What shapes a nanobody's fit to a MIP18 family-like protein

The starting design is a 122-residue nanobody, a single antibody domain whose main binding loops are CDR1, CDR2 and CDR3. Its target is a MIP18 family-like domain-containing protein, and at the outset it has no reliably predicted place on that protein's surface.

Target sequence: MAGTPEQPAVTTEVAPDATVKPEDVIEVLRQCFDPEIPVNIIDLGLVYDIAIKPARVDVKMTLTALGCPMAADVMADVRDHLLTLPGIADAGVDIVYEPVWTPERMSEEARWELGMV

Starting nanobody: EVQLQASGGGLVQAGGSLRLSCAASGSTPRIYAMAWYRQSPGKERELVAKSLPFGDLYADSVKGRFTISNDAAKNTVDLQMNSLKPEDTAVYYCNAQLFRIVSNKVDESEVWGQGTQVTVSS

Predicted starting complex, target first:
Amino acid sequence: MAGTPEQPAVTTEVAPDATVKPEDVIEVLRQCFDPEIPVNIIDLGLVYDIAIKPARVDVKMTLTALGCPMAADVMADVRDHLLTLPGIADAGVDIVYEPVWTPERMSEEARWELGMV
Amino acid sequence: EVQLQASGGGLVQAGGSLRLSCAASGSTPRIYAMAWYRQSPGKERELVAKSLPFGDLYADSVKGRFTISNDAAKNTVDLQMNSLKPEDTAVYYCNAQLFRIVSNKVDESEVWGQGTQVTVSS
């Protein structure tokens, strides 16, 4: 209606034996920030997929610009945060560029914080 | 510290044009947005235009008439104002928004330039 489009959902896949819940992973990822925009990667809509296994979490995400020189730093930060989850021994972060990120993927809260609405 | 120097204001006839310029000087922290605001007597300061890494924003009242342009190499943001109206009369302020991440929190600050008067006569 008059509001902004709803933020696309993060696709989650959870193994039968996993003890970590998608909500817990998402909350940890909210503590990770984009190097150029003061918004966490969940509210920016940078996270596309989360795969949860009994002792491992894999995240597929993008960045707002192709060829970002900070990509490795972002990946390391995300991995470090994922490793704080109870029972997780390993984590993987895959940076992808398809689908192409657009500002429409941001949450309404992020849009307000940046002065877009 | 970042300092902002604004210029380009003045008196102009309705239908005329002006170009405001704002230069940022000093050492970073990182500037992620630069913007122009304006304030008319008796009114609250309002956003006119904002330059963001992924695009520009405009107040509805100025769309199609004003253009913001950002030159990251010179750390300047200009506001080209065309088809000026008496209601555009205001003090215009340049703004820069800065940030850094400290202990999983965003530490934001902003810097304001001195106002520059724009007066549009009928």

All structures and binding effects here are model predictions, and experiments might show something different. Each round makes one or more changes to the parent, the best design so far. Residues are numbered sequentially along each chain, not by an antibody scheme.

Round 1. Does F54L, in CDR2, leave binding intact? Result: No, it is predicted to impair binding. Leucine keeps the position hydrophobic but gives up the broad, flat ring of phenylalanine. Neither design settles convincingly on the target, so no particular contact explains the loss.

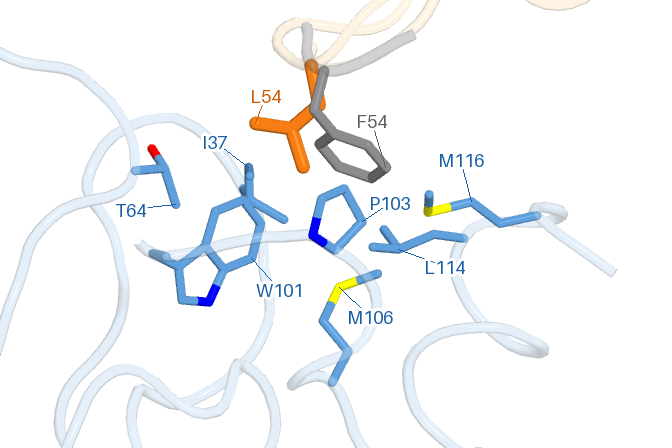
F54L near target I37, W101, P103 and M106, with the old side chain in gray, the new one in orange and target residues in blue. The close-ups each come from a single predicted structure, whose polar contacts are dashed; the text follows the consensus of the predictions, so the two can differ.

Round 2. Does Y32N+V106P hurt the nanobody's binding? Result: Yes, modelled binding suffers. CDR1 trades an aromatic ring for a small amide, while CDR3 takes on a proline, which restricts the backbone. Either could be costly, but there is no dependable pose to consult.

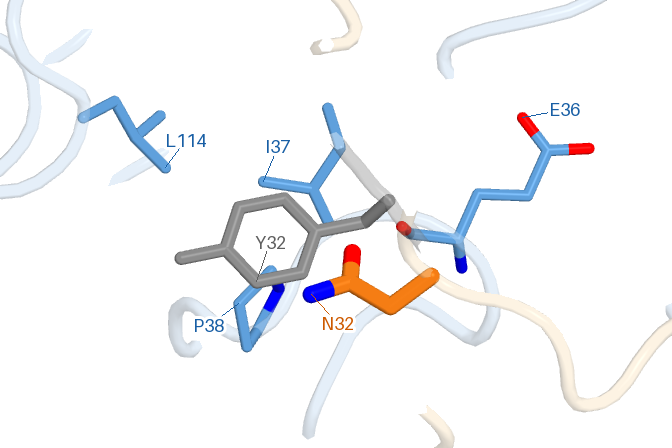
Y32N shown with target E36, I37, P38 and L114.

Round 3. Is the Y32T+N104K variant a stronger or weaker binder than the parent? Result: Weaker, by prediction. The CDR1 tyrosine again gives way to a small polar residue, this time alongside a new positive charge in CDR3. The placement remains uncertain, and the effects of the two changes cannot be separated.

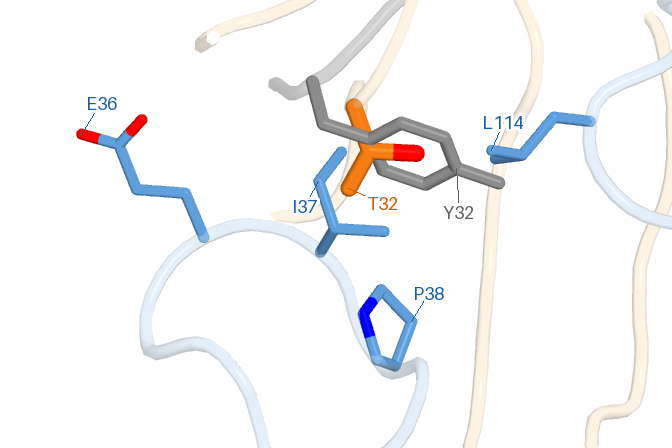
Y32T beside target E36, I37, P38 and L114.

Round 4. Does binding survive F54G unharmed? Result: No, predicted binding declines. Glycine removes the side chain altogether and tends to loosen a loop. No contacts can be trusted before or after, though a second setback at binder position 54 suggests that the phenylalanine is useful.

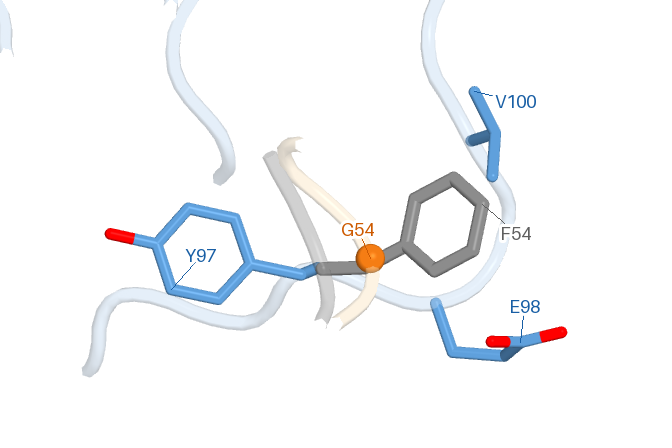
F54G with target Y97, E98 and V100, the old binder laid onto the new pose.

Round 5. Does Y32Q hurt binding? Result: Yes, it lowers predicted binding. Here the CDR1 tyrosine is replaced on its own. Glutamine can still form hydrogen bonds, so the missing ring may be what matters, although neither complex is defined well enough to show it.

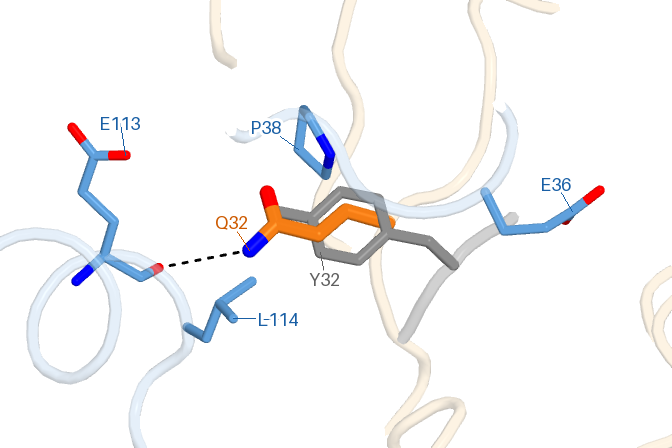
Y32Q alongside target E36, P38, E113 and L114.

Round 6. Does L52N+F54W make a stronger or weaker binder? Result: A weaker one, as modelled. In CDR2, a hydrophobic leucine becomes polar and the phenylalanine grows into a bulkier aromatic. The nanobody still finds no clear seat, and the loss could come from either change.

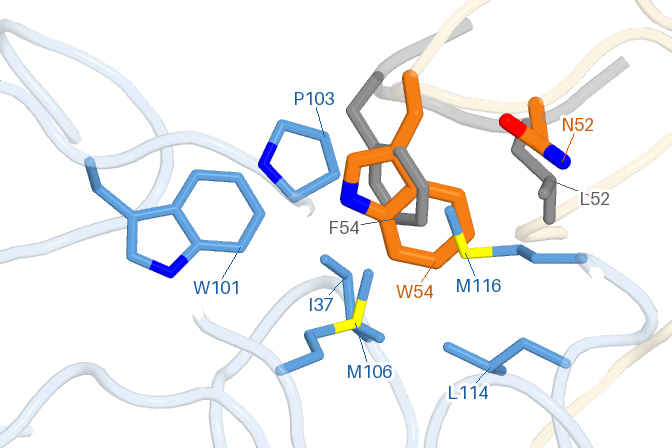
L52N+F54W with target I37, W101, P103, M106, L114 and M116.

Round 7. Does F99W+K105V leave binding intact? Result: No, computed binding falls. These CDR3 changes enlarge a ring and replace a flexible, charged side chain with a short, branched one. The structures are too uncertain to supply a reason, and the starting design remains the parent.

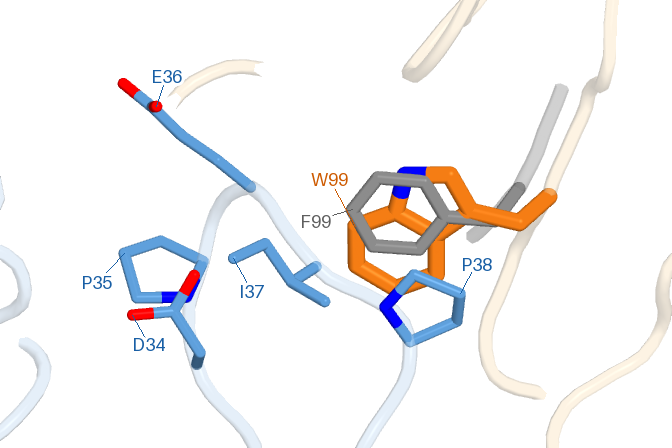
F99W next to the target stretch from D34 to P38.

Round 8. Does R30K+L52Y hurt binding? Result: No, it is predicted to help. The nanobody now adopts a credible pose, where the parent has none. In CDR1, K30 lies against target E36, forms a salt bridge with it and hydrogen-bonds to the backbone of target P35. In CDR2, Y52 rests on target L114 and M116 and hydrogen-bonds to the L114 backbone. Lysine's positive charge suits the acidic target loop, and tyrosine offers both a packing surface and a polar tip. Neither change can take sole credit, and both are carried forward.

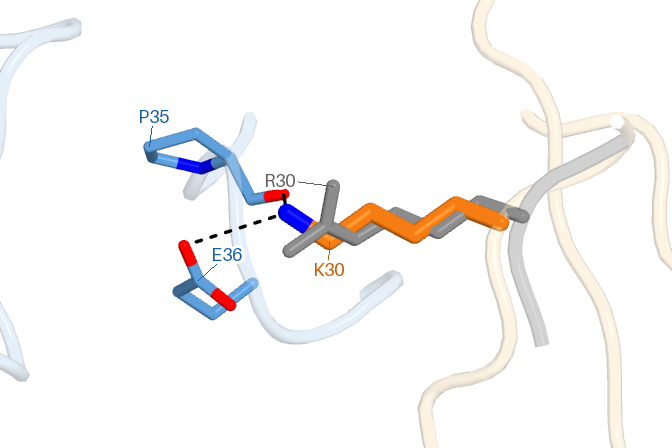
R30K with target P35 and E36.

Round 9. Is the F54T variant stronger or weaker than this new parent? Result: Far weaker, according to the model. In the parent, F54 nestles into a hydrophobic patch formed by target I37, W101, P103, M106, L114 and M116. With threonine, the whole nanobody loses its defined placement. A small, partly polar side chain probably cannot cover that patch, which points to the phenylalanine as an anchor.

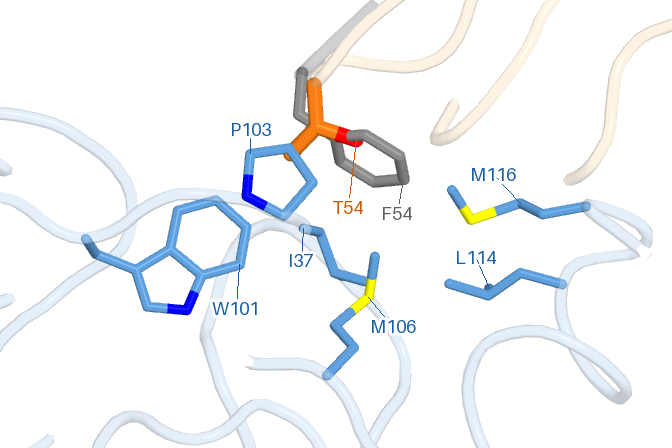
F54T laid onto the parent's pose, among target I37, W101, P103, M106, L114 and M116.

Round 10. Does Y52V+I101F preserve binding? Result: No, predicted binding drops sharply. The parent's Y52 contacts target L114 and M116, and its CDR3 residue I101 leans on target F33. The variant has no reliable pose. Valine may be too short to stand in for tyrosine, or the new phenylalanine may crowd its surroundings, but this round cannot tell which.

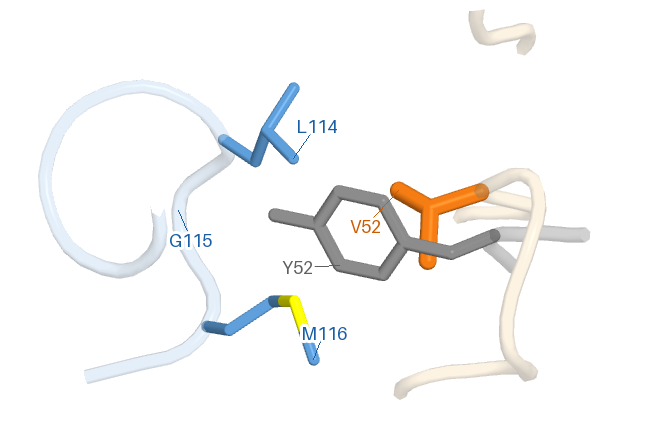
Y52V near target L114, G115 and M116.

Round 11. Does N104G, in CDR3, hurt binding? Result: No, predicted binding is essentially unchanged. The asparagine only grazes target Q31, F33 and H81, and glycine keeps a faint touch on F33. This side chain appears to contribute little, and the parent stays as it is.

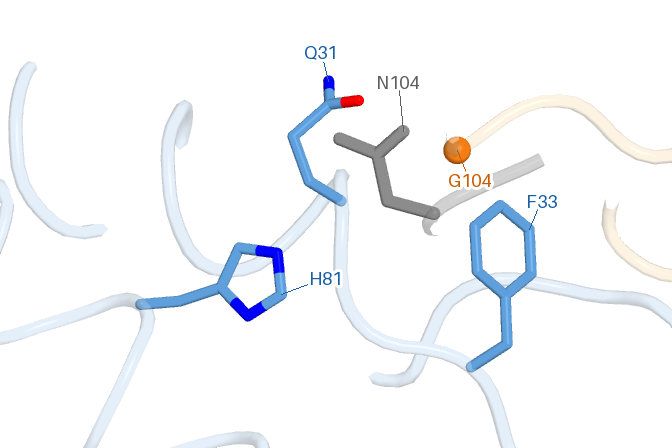
N104G shown with target Q31, F33 and H81.

Round 12. Is Y52I+N104E stronger or weaker than the parent? Result: Neither, the two are about on par in the model. Isoleucine keeps the contact with target M116 but loses tyrosine's packing and hydrogen bond at target L114. Meanwhile, binder E104 settles against target Q31 and H81, hydrogen-bonding to the histidine. Elsewhere, binder P53 and F99 gain contact with target I37, and binder F54 exchanges target M116 for T64. Gains and losses may cancel, so the tyrosine is replaceable in at least this setting. Neither change is kept.

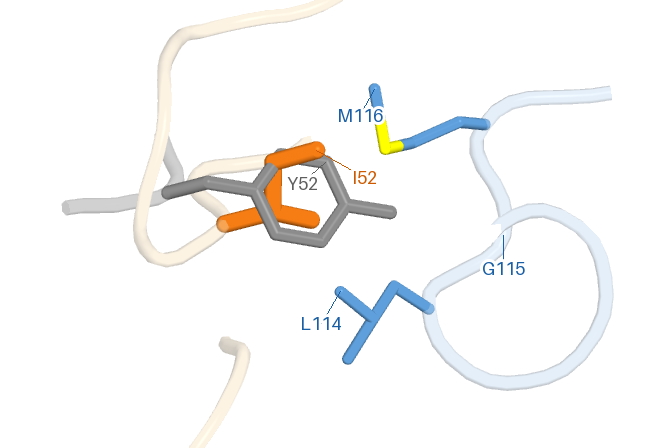
Y52I beside target L114, G115 and M116.

Round 13. Does P53H+V106Y leave binding intact? Result: Yes, and it improves predicted binding. In CDR2, proline only skims target E36 and I37, whereas histidine presses against target I37 and T64 and hydrogen-bonds to T64. In CDR3, valine reaches only target F33, while tyrosine spans target F33, P38 and V39 and hydrogen-bonds to the backbone at D34 and I37. Loops often leave backbone groups available for such bonds, which may explain why a ring with a polar tip suits this spot. Binder L57 also picks up target M116, while binder I101 loses target F33. Both changes enter the parent, their individual shares unknown.

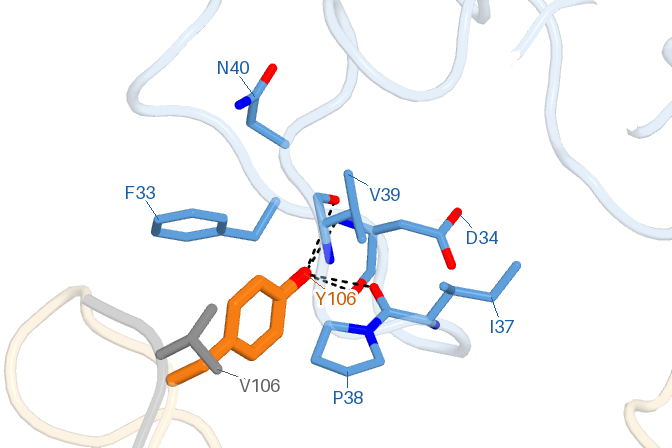
V106Y with target F33, D34, I37, P38, V39 and N40.

Round 14. Does K30R+F54L hurt binding? Result: Yes, severely, in the prediction. The parent's K30 pairs with target E36, and its F54 sits against target I37, W101, P103, M106 and M116. The variant can no longer be placed with confidence, even though charge and hydrophobic character are conserved. F54L is unfavorable alone in round 1, making the lost ring a likely contributor, but the return to arginine may matter too.

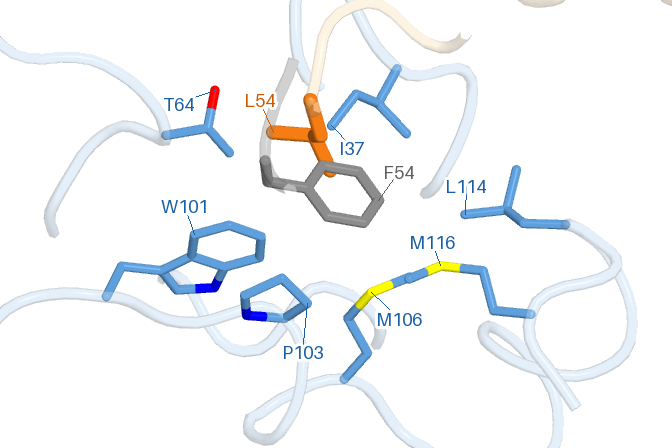
F54L among target I37, T64, W101, P103, M106, L114 and M116.

Round 15. Is the E108K variant a stronger or weaker binder than the parent? Result: Stronger, as computed. The CDR3 glutamate simply rests on target P38. Lysine keeps that contact and adds a salt bridge to target E113, plus a hydrogen bond to its backbone. Binder K30 also regains its hydrogen bond to the target P35 backbone. This lone change earns the credit, most likely because it offers an acidic neighbor a positive charge in place of a negative one. It is carried forward.

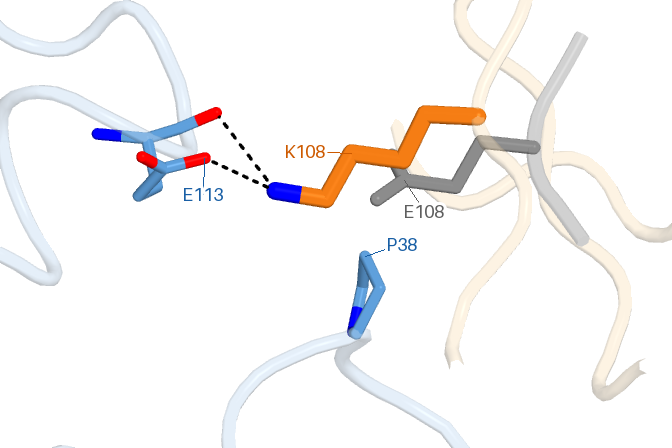
E108K with target P38 and E113.

Round 16. Does Y106W leave binding intact? Result: No, it impairs modelled binding. Both rings lie against target F33, P38 and V39. In this parent, however, tyrosine hydrogen-bonds to the target backbone at D34, I37 and V39, and tryptophan replaces those links with a bond to the P38 backbone. Since the packing partners are the same, the tyrosine's hydroxyl is probably what sets it apart. Y106 stays.

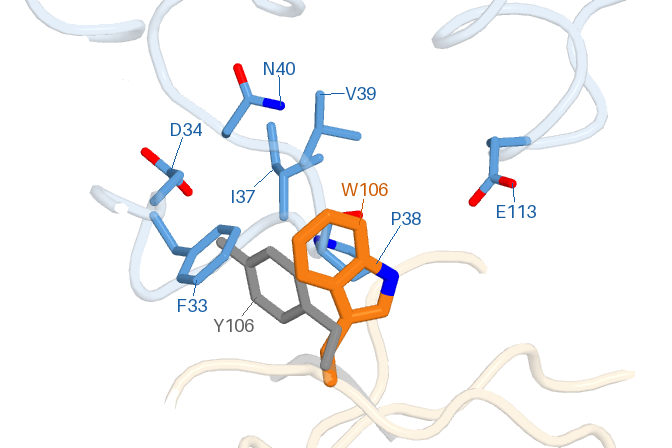
Y106W near target F33, D34, I37, P38 and V39.

Round 17. Does K105S hurt binding? Result: No, expected binding is much the same. Whether lysine or serine, this CDR3 residue only brushes target F33. Its length and charge seem to matter little at the edge of the interface, and the change is not adopted.

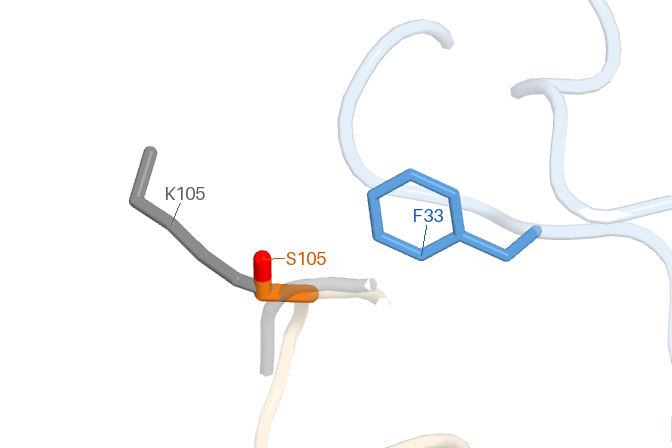
K105S beside target F33.

Round 18. Does K30Y+F54M give a stronger or weaker binder? Result: A much weaker one, by prediction. Tyrosine cannot reproduce the salt bridge to target E36 made by binder K30, which also bonds to the target P35 backbone. Methionine puts a flexible chain where a rigid ring meets target I37, W101, P103, M106 and M116. The variant has no trustworthy pose, and either change could be responsible. The parent is retained.

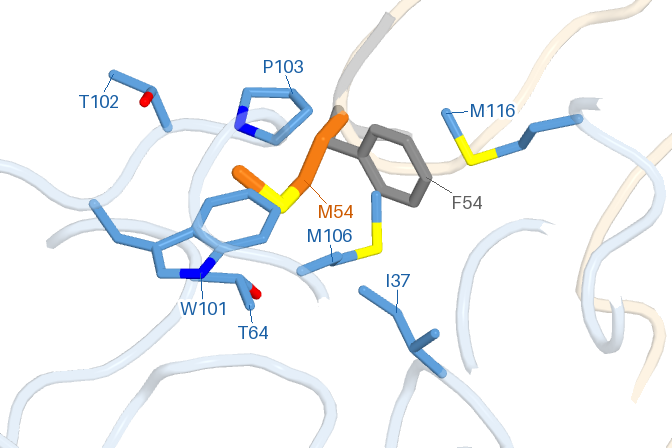
F54M laid onto the parent's pose, with target I37, W101, P103, M106 and M116.

The best design overall is the one from round 15, which carries R30K+L52Y+P53H+V106Y+E108K. It is predicted to bind far better than the starting nanobody, although confidence in its modelled interface is only moderate.

Final nanobody: EVQLQASGGGLVQAGGSLRLSCAASGSTPKIYAMAWYRQSPGKERELVAKSYHFGDLYADSVKGRFTISNDAAKNTVDLQMNSLKPEDTAVYYCNAQLFRIVSNKYDKSEVWGQGTQVTVSS

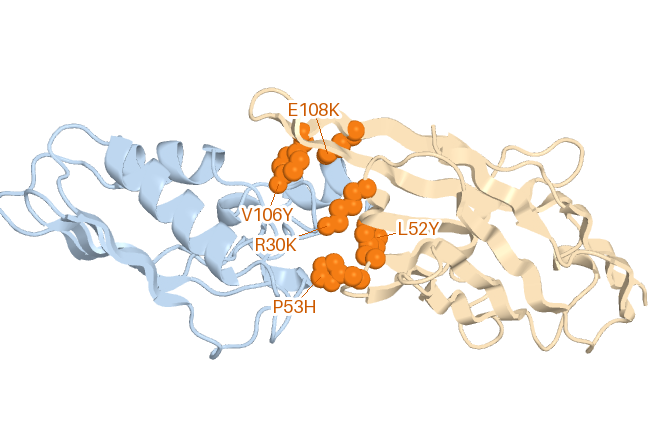
The whole final complex, with the target in pale blue, the binder in pale orange and the side chains that differ from the start as orange spheres.

So what does this target want from a binder? The predictions favor a hydrophobic anchor in CDR2, with phenylalanine at binder position 54 against target I37, W101, P103, M106 and M116. Next to it, they favor rings that both pack and hydrogen-bond: binder Y52 at target L114 and M116, and binder H53 at target I37 and T64. Each of those arrives with a partner change, and isoleucine is tolerated at position 52 when paired with N104E. Binder L57 adds contact with target M116.

Along the target loop from F33 to V39, the predictions favor tyrosine at binder position 106, where it covers side chains and bonds to the backbone. In the final model, binder Y32 supports it by packing against target P38 and L114, binder F99 meets target E36 and P38, and binder I101 is back on target F33. Lysines at binder positions 30 and 108 complete the interface by pairing with the acidic target residues E36 and E113, respectively.

The main thing to avoid is replacing binder F54, since every variant that does so, alone or in a pair, has weaker predicted binding. The predictions also disfavor smaller polar residues at binder position 32, tryptophan at 106 and a negative charge at 108. Binder positions 104 and 105 look more forgiving, accepting glycine and serine, respectively, with little predicted effect.